# Changes to a nanobody against an AsnC/Lrp ligand binding domain

The target was the transcription regulator AsnC/Lrp ligand binding domain-containing protein from Rhizobium meliloti.

Target sequence: MQAAHLVARFESGKTCDQIAPRVKAIPFVTRIDSLAGEIDLLVSVDADSIDSVEDVRRQVASVPGIATVTTALVLRRHL

Starting nanobody, numbered sequentially along the chain: DVQLVESGGGLVQPGGSLRLSCAASESISSGLMMAWYRQGPGEQRELVAVILSSGQTKYADSVKGRFTISRDNAKNMVYLLMSNLRPEDTAVYYCNRYYSGPWGQGTQVTVSS

Structure prediction before any mutation:
């Protein structure tokens, strides 16, 4: 299994309440956090490979109102 | 856009089996999350099964252990093998890239004695 975080920023004028329900519906998404600051949404993903994480990233990136999605692969969990 | 044509539906008795097919107009071998959905009378469309490009799958709880999604990238096909069918499985079944429109006509599955 490959854990990753997808770091998402919204288009201008979009809110988490508008967007989070569509992201919540995407398979293999395990957690969604709304963040203050430069990043709007942190999306946690568990899949079987890096390629599978990219499949999920593409689905998140396709959600209307999302401007960018960047993948941060988990190298190690310390807790 | 990829055009998708569903087939294989029909009338079947409870406990029976059907295999649904989805023919894609373009290659699905590279990076497409493919899914089966269904919509019963007066209900919202719901996700039934999903398959990643790697072959990893996930199922709705209501169909786990009874349905199997698969893909044949060489033939641009996605399948849904449905076993031990129940009346509540009655619906129009749709194949698509995960949550992408437009939707095809779907294929009707009716489970009735």
């Amino acid at each position: 299994m490959q854990a990753a975080h997808l770091v998402a920023r919204f288009e201008s004028g979009k809110t988490c309440d508008q967007i989070a329900p569509r992201v919540k519906a995407i398979p293999f998404v395990t957690r969604i956090d709304s963040l203050a600051g430069e990043i709007d949404l942190l999306v946690s993903v568990d899949a079987d490979s890096i390629d599978s994480v990219e499949d999920v990233r593409r689905q998140v990136a396709s959600v209307p109102g999302i401007a960018t999605v960047t993948t941060a692969l988990v190298l190690r969990r310390h807790l | 856009d990829v055009q998708l044509v569903e087939s294989g539906g029909g009338l079947v008795q409870p406990g029976g089996s059907l295999r649904l097919s989805c023919a894609a107009s373009e290659s699905i071998s590279s990076g497409l999350m493919m899914a089966w959905y269904r919509q019963g009378p007066g209900e919202q469309r719901e996700l039934v099964a999903v398959i990643l490009s790697s072959g990893q799958t996930k199922y709705a709880d209501s169909v786990k252990g009874r349905f199997t999604i698969s893909r044949d990238n060489a033939k641009n096909m996605v399948y849904l093998l449905m076993s031990n069918l129940r009346p509540e499985d009655t619906a129009v079944y749709y194949c698509n890239r995960y949550y992408s429109g437009p939707w095809g006509q779907g294929t009707q599955v009716t489970v009735s004695s």

All structures here were computed, so every effect on binding is a prediction and not a measurement.

Design 1. V50D, in the binder's CDR2, scored below the starting design, which remained the template. Val50 had rested against the target's Pro27, but with aspartate no reliable bound arrangement emerged. A proline ring offers nothing to pair with a negative charge, so the cost probably came from placing a carboxylate against a nonpolar surface.

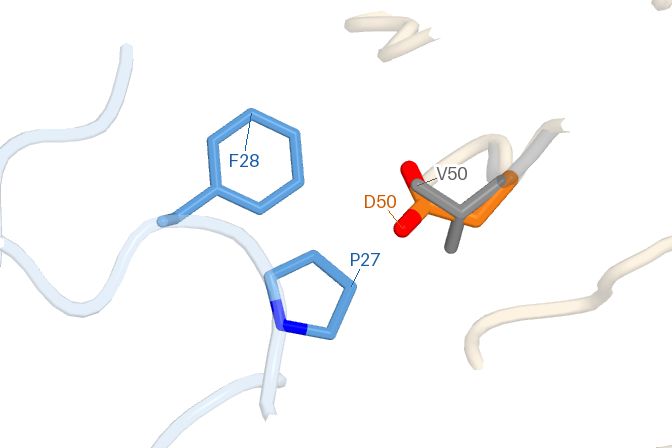
V50D laid onto the earlier design's pose near target Pro27 and Phe28, with the old side chain in gray, the new one in orange and target residues in blue. Each close-up shows one of several predicted models, with close polar atoms joined by dashes; the description keeps to bonds found in a majority of the models.

Design 2. Y99S, in CDR3, left predicted affinity about level, and the template was kept. The binder's Tyr99 had lain against the target's Arg22, whereas the short serine only grazed target Gln59. Giving up a whole aromatic ring at no clear cost suggested that this contact contributed little.

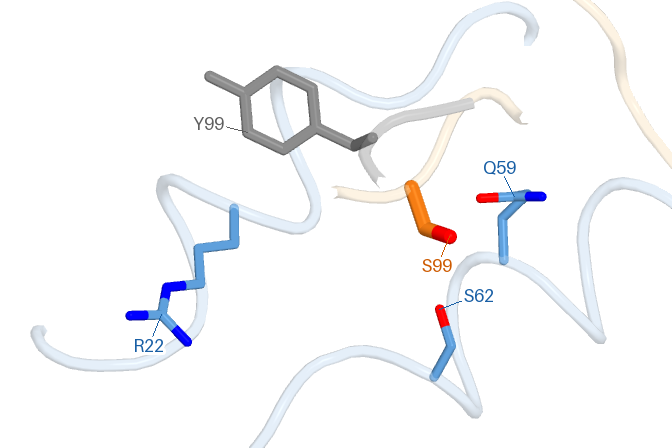
Y99S with target Arg22, Gln59 and Ser62.

Design 3. With S53Y, in CDR2, predicted affinity rose, and this design became the template. The binder's Ser53 had hydrogen-bonded to Asp55, on a target helix, through both backbone and side chain. Tyrosine kept only the backbone bond. Next door, the binder's Ser54 gave up its bond to target Asp48, settled against Asp51 and bonded to Asp55 through its own backbone and side chain. The backbone bond from binder Gly31 to target Arg58 was lost. Since the tyrosine ring made no evident contact, the benefit may have been indirect, coming from a better seating of Ser54 on the helix.

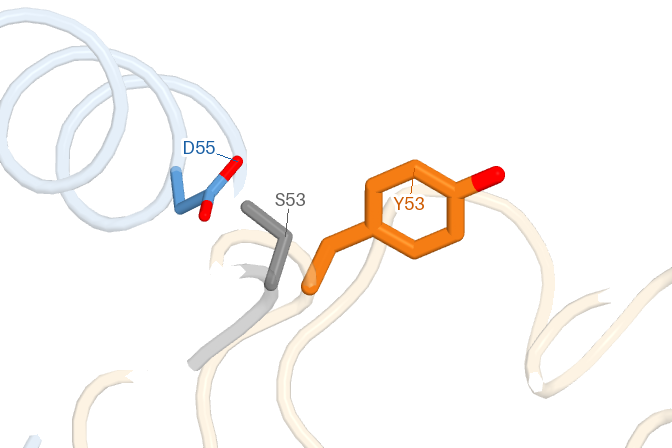
S53Y with target Asp55.

Design 4. The predicted effect of T57A, in CDR2, was neutral, and the change was not carried forward. Threonine and alanine alike only brushed the target's Phe28. The hydroxyl and branched shape of the binder's Thr57 apparently added little to the interface.

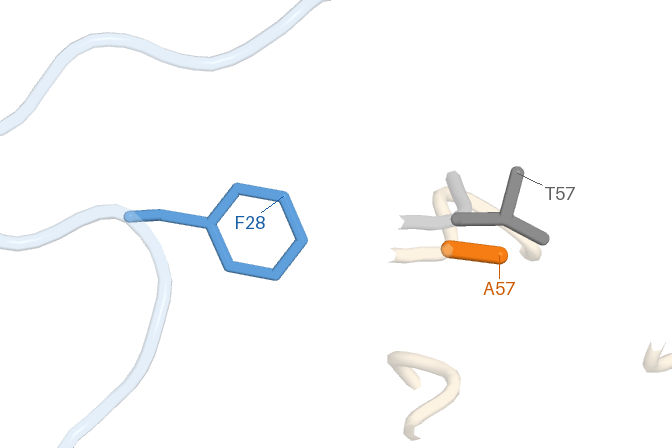
T57A with target Phe28.

Design 5. L32N, in CDR1, scored above the template and replaced it. The binder's Leu32 had been at the fringe of target Arg58 and Gln59, and asparagine stayed only loosely near Gln59. Elsewhere, binder Tyr98 lost its packing against Gln59. These contacts did not explain the gain. A small polar amide may simply have suited this polar edge better than a hydrophobic side chain with little to bury itself against.

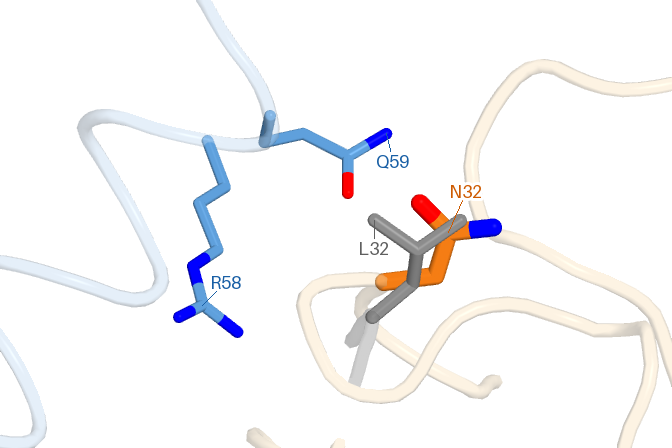
L32N with target Arg58 and Gln59.

Design 6. Predicted affinity fell sharply with Y98R, in CDR3, so the template stood. The binder's Tyr98 had covered target Ala25, Ile26 and Pro27 and hydrogen-bonded to the backbone of Ala25. Arginine held no lasting contact with the target, and a new contact between binder Val50 and target Phe28 did not make up for it. This mostly nonpolar stretch seemed to suit a flat ring with a polar tip much better than a flexible, charged chain.

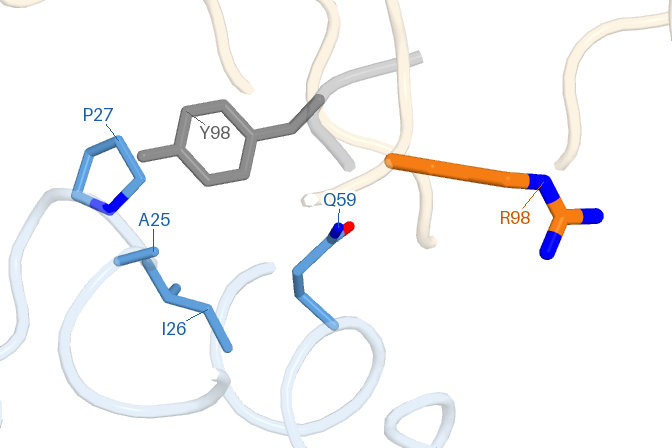
Y98R with target Ala25, Ile26, Pro27 and Gln59.

Design 7. L52I, in CDR2, had a strongly negative predicted effect and was dropped. Like the binder's Leu52, isoleucine touched target Phe28, Ser52 and Asp55. The differences were in its neighbors: binder Ser54 no longer lay against the target's Ser52, and binder Gln56 lost its hydrogen bond to that same serine. Isoleucine has the volume of leucine but branches closer to the backbone, which may have disturbed the fit of the surrounding loop.

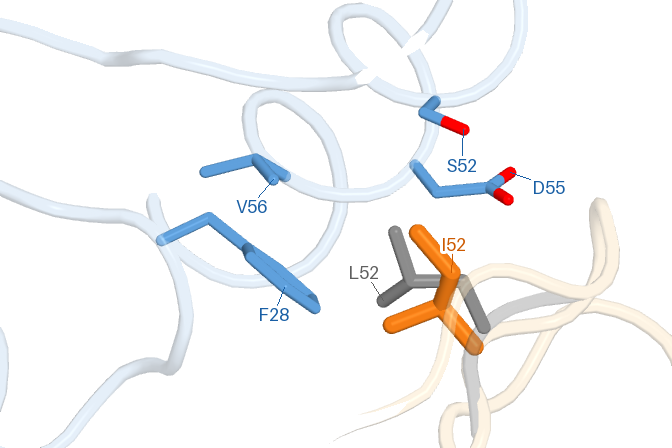
L52I with target Phe28, Ser52, Asp55 and Val56.

Design 8. Y99F scored about even with the template, which was retained. In this template the binder's Tyr99 leaned on target Val63, while phenylalanine made only a glancing contact with Gln59. Neither the hydroxyl nor the Val63 contact appeared to matter much, in keeping with the earlier serine result.

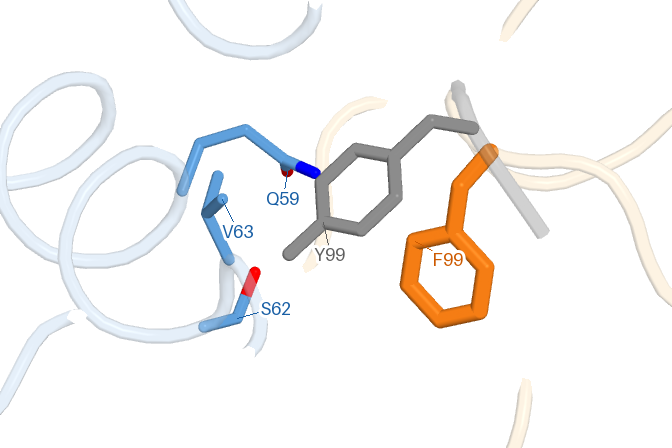
Y99F with target Gln59, Ser62 and Val63.

Design 9. Under L52V, predicted affinity fell, and leucine stayed in the template. Valine still reached target Phe28 and Asp55 but no longer met the target's Ser52, with which binder Ser54 also lost its packing. Valine is shorter than leucine and, like isoleucine, branches next to the backbone. Its penalty was milder than that of isoleucine, so shape probably mattered here beyond simply filling space.

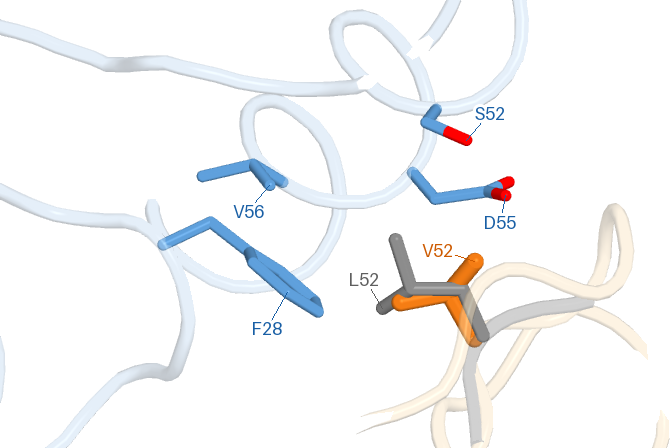
L52V with target Phe28, Ser52, Asp55 and Val56.

Design 10. Y99K made no clear difference to predicted affinity and was not adopted. Lysine gave up the tyrosine's contact with target Val63 and found no stable partner. Around it, binder Leu52 reached target Val56, binder Gln56 bonded to the backbone of target Asp46, and binder Tyr98 traded packing against Ala25 for packing against Gln59. Small, aromatic and charged replacements had now all been tolerated at binder position 99, which suggested that it lay outside the working core of the interface.

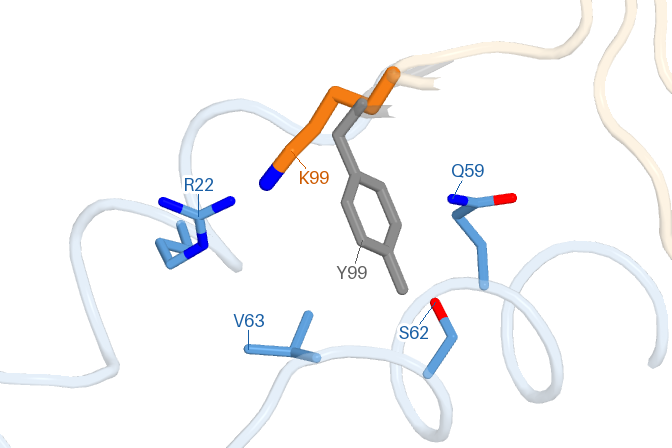
Y99K with target Arg22, Gln59, Ser62 and Val63.

Design 11. L52W scored far below the template and was set aside. The binder's leucine had fitted among target Phe28, Ser52 and Asp55, whereas the tryptophan design could not be placed on the target with confidence. The indole was probably too large for that space. Together with isoleucine and valine, this indicated that being hydrophobic was not enough at this position.

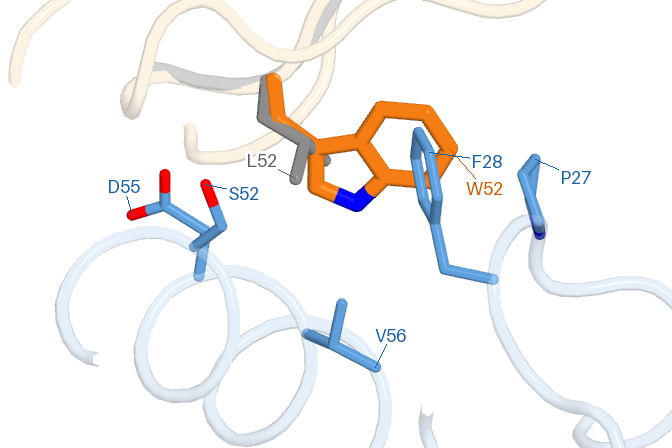
L52W laid onto the earlier design's pose, with target Pro27, Phe28, Ser52, Asp55 and Val56.

Design 12. For T57L the predicted effect was negative, and the template kept its threonine. Leucine, like threonine, only skimmed the target's Phe28. Binder Tyr98 gained contact with target Gln59, and binder Tyr99 with Ala25, so the contacts did not account for the decline. Since alanine had been tolerated, one possibility was that a larger hydrophobic group sat poorly where the target offered it no cover.

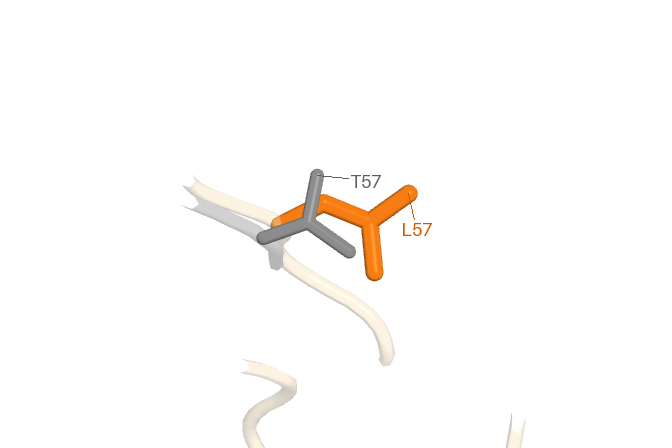
T57L, with no target residue close enough to be drawn.

Design 13. V50P had a positive predicted effect and gave the new template. The binder's Val50 had touched only target Pro27, while proline met both Pro27 and Phe28. Binder Met33 also reached Phe28, binder Leu52 reached target Val56, and binder Gly31 regained its backbone bond to target Arg58, although binder Gln56 lost its packing against target Ser52. The compact nonpolar ring may have nested against the target's proline and phenylalanine while letting nearby binder residues draw closer.

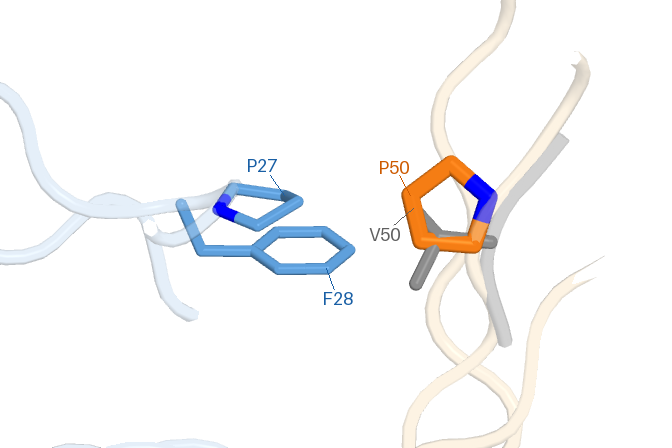
V50P with target Pro27 and Phe28.

Design 14. Y53S, which restored the starting residue, made predicted affinity fall steeply, and tyrosine was retained. Serine again added a side-chain hydrogen bond to target Asp55 alongside the backbone one. Binder Ser54 bonded once more to target Asp48 and lost its packing against Asp51 and Ser52, while binder Met33 replaced Leu52 against target Val56. This partly reversed the shift seen in design 3 and supported the idea that tyrosine helped by positioning its neighbors. The serine's own hydrogen bond did not compensate.

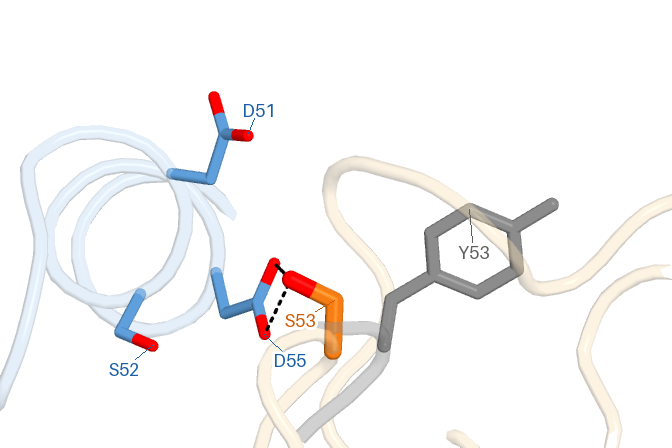
Y53S with target Asp51, Ser52 and Asp55.

Design 15. The P50F design scored far below the template and was discarded. Phenylalanine touched target Pro27 and Phe28 just as proline had. However, the surrounding contacts that had arrived with proline disappeared: binder Gly31 to target Arg58, binder Met33 to target Phe28, and binder Leu52 to target Val56. The bulky ring may have propped the two surfaces apart.

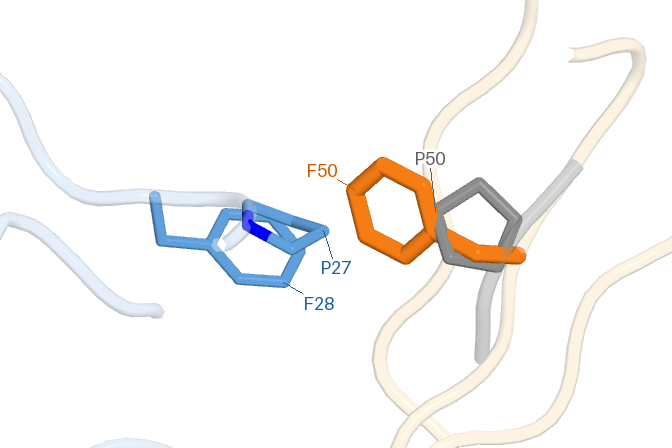
P50F with target Pro27 and Phe28.

Design 16. K58L, in CDR2, lowered predicted affinity, leaving the template unchanged. The binder's Lys58 had lain along target Phe28 and Asp46 and formed a salt bridge with the aspartate. Leucine preserved only the Phe28 contact, and the bond from binder Gly31 to target Arg58 was also lost. Lysine probably suited this spot because its carbon chain could rest on the ring while its charged tip reached the acid.

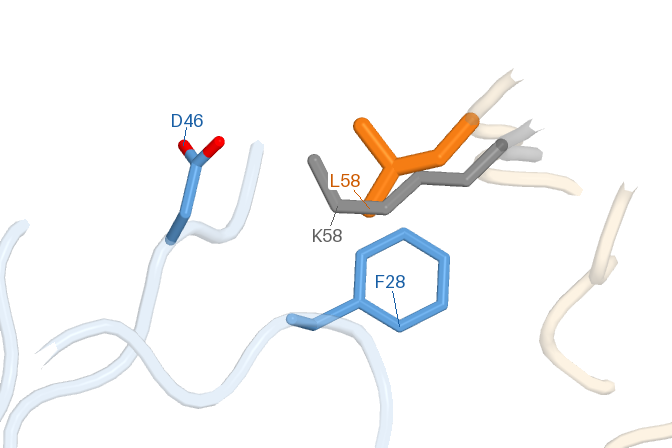
K58L with target Phe28 and Asp46.

Design 17. The predicted effect of P50M was negative, and proline stayed. Methionine maintained contact with target Pro27 and Phe28, but binder Met33 left Phe28, binder Leu52 left target Val56, and binder Gln56 lost its bond to the backbone of target Asp46. The penalty was smaller than with phenylalanine, as might be expected of a flexible chain in a tight space. Across all the changes at binder position 50, small and nonpolar appeared to fit best.

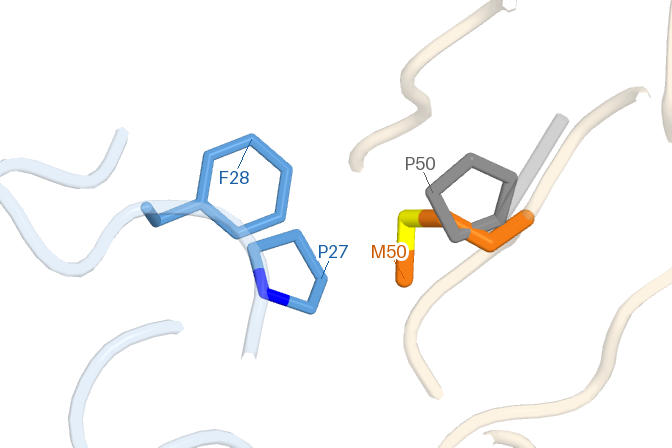
P50M with target Pro27 and Phe28.

Design 18. With Q56L, in CDR2, predicted affinity fell by a large margin, and the change was not kept. The binder's Gln56 had nestled against target Phe28, Ala47 and Asp48, hydrogen-bonding to the backbone of Asp46 and Asp48 and to Ser52. Leucine occupied much the same place but made none of those bonds, and the salt bridge from binder Lys58 to target Asp46 also disappeared. An amide can both donate and accept hydrogen bonds, so it likely satisfied polar groups on this target loop that leucine merely covered.

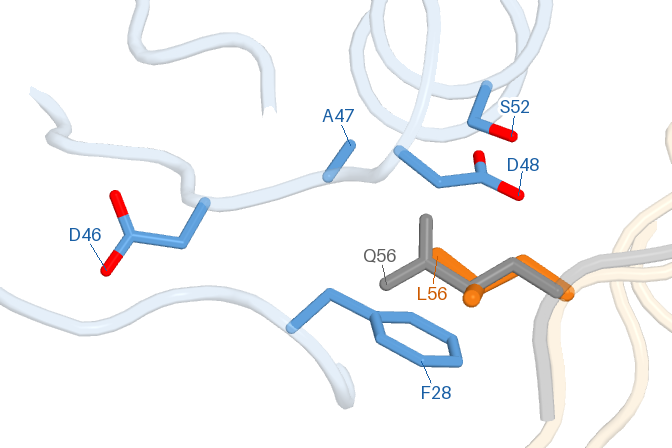
Q56L with target Phe28, Asp46, Ala47, Asp48 and Ser52.

The best overall was design 13, which carried S53Y, L32N and V50P. It scored far above the starting nanobody, and its interface was predicted with confidence.

Final sequence: DVQLVESGGGLVQPGGSLRLSCAASESISSGNMMAWYRQGPGEQRELVAPILYSGQTKYADSVKGRFTISRDNAKNMVYLLMSNLRPEDTAVYYCNRYYSGPWGQGTQVTVSS

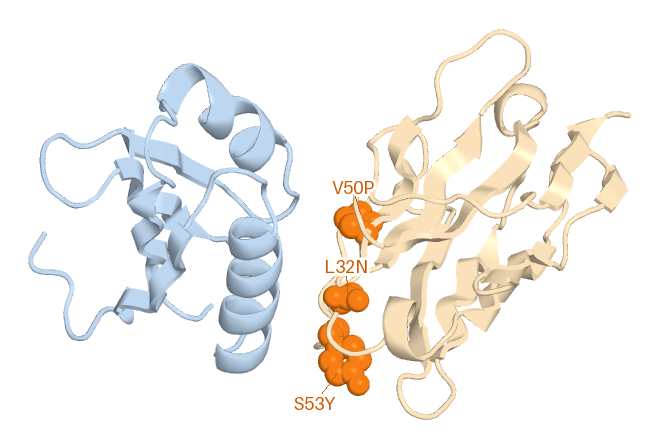
The whole final complex, with the target in pale blue, the binder in pale orange and the side chains that differ from the start as orange spheres.

The predictions favored a binder that closely covered the target's nonpolar Pro27 and Phe28 and supplied polar partners to the loop and helix beside them. CDR2 carried most of this interface. It did best with a compact proline at position 50, leucine at 52, and tyrosine at 53, which appeared to help seat Ser54 against the target helix. The binder's Gln56 supplied an amide for the target's loop backbone and Ser52, and its Lys58 a positive charge for target Asp46. In CDR3, Tyr98 provided a ring and a hydrogen bond along target Ala25 to Pro27. In CDR1, asparagine was preferred to leucine at position 32, while Gly31 and Met33 made contacts but were never varied.

On the binder, the predictions disfavored negative charge or bulk at position 50, early branching or a large ring at 52, serine at 53, leucine at 56, 57 or 58, and arginine at 98. Position 99 accepted every replacement tried, and 57 accepted alanine. Several disfavored changes kept their own contacts while neighboring residues lost theirs, so the models favored side chains that preserved the fit of the surrounding loops.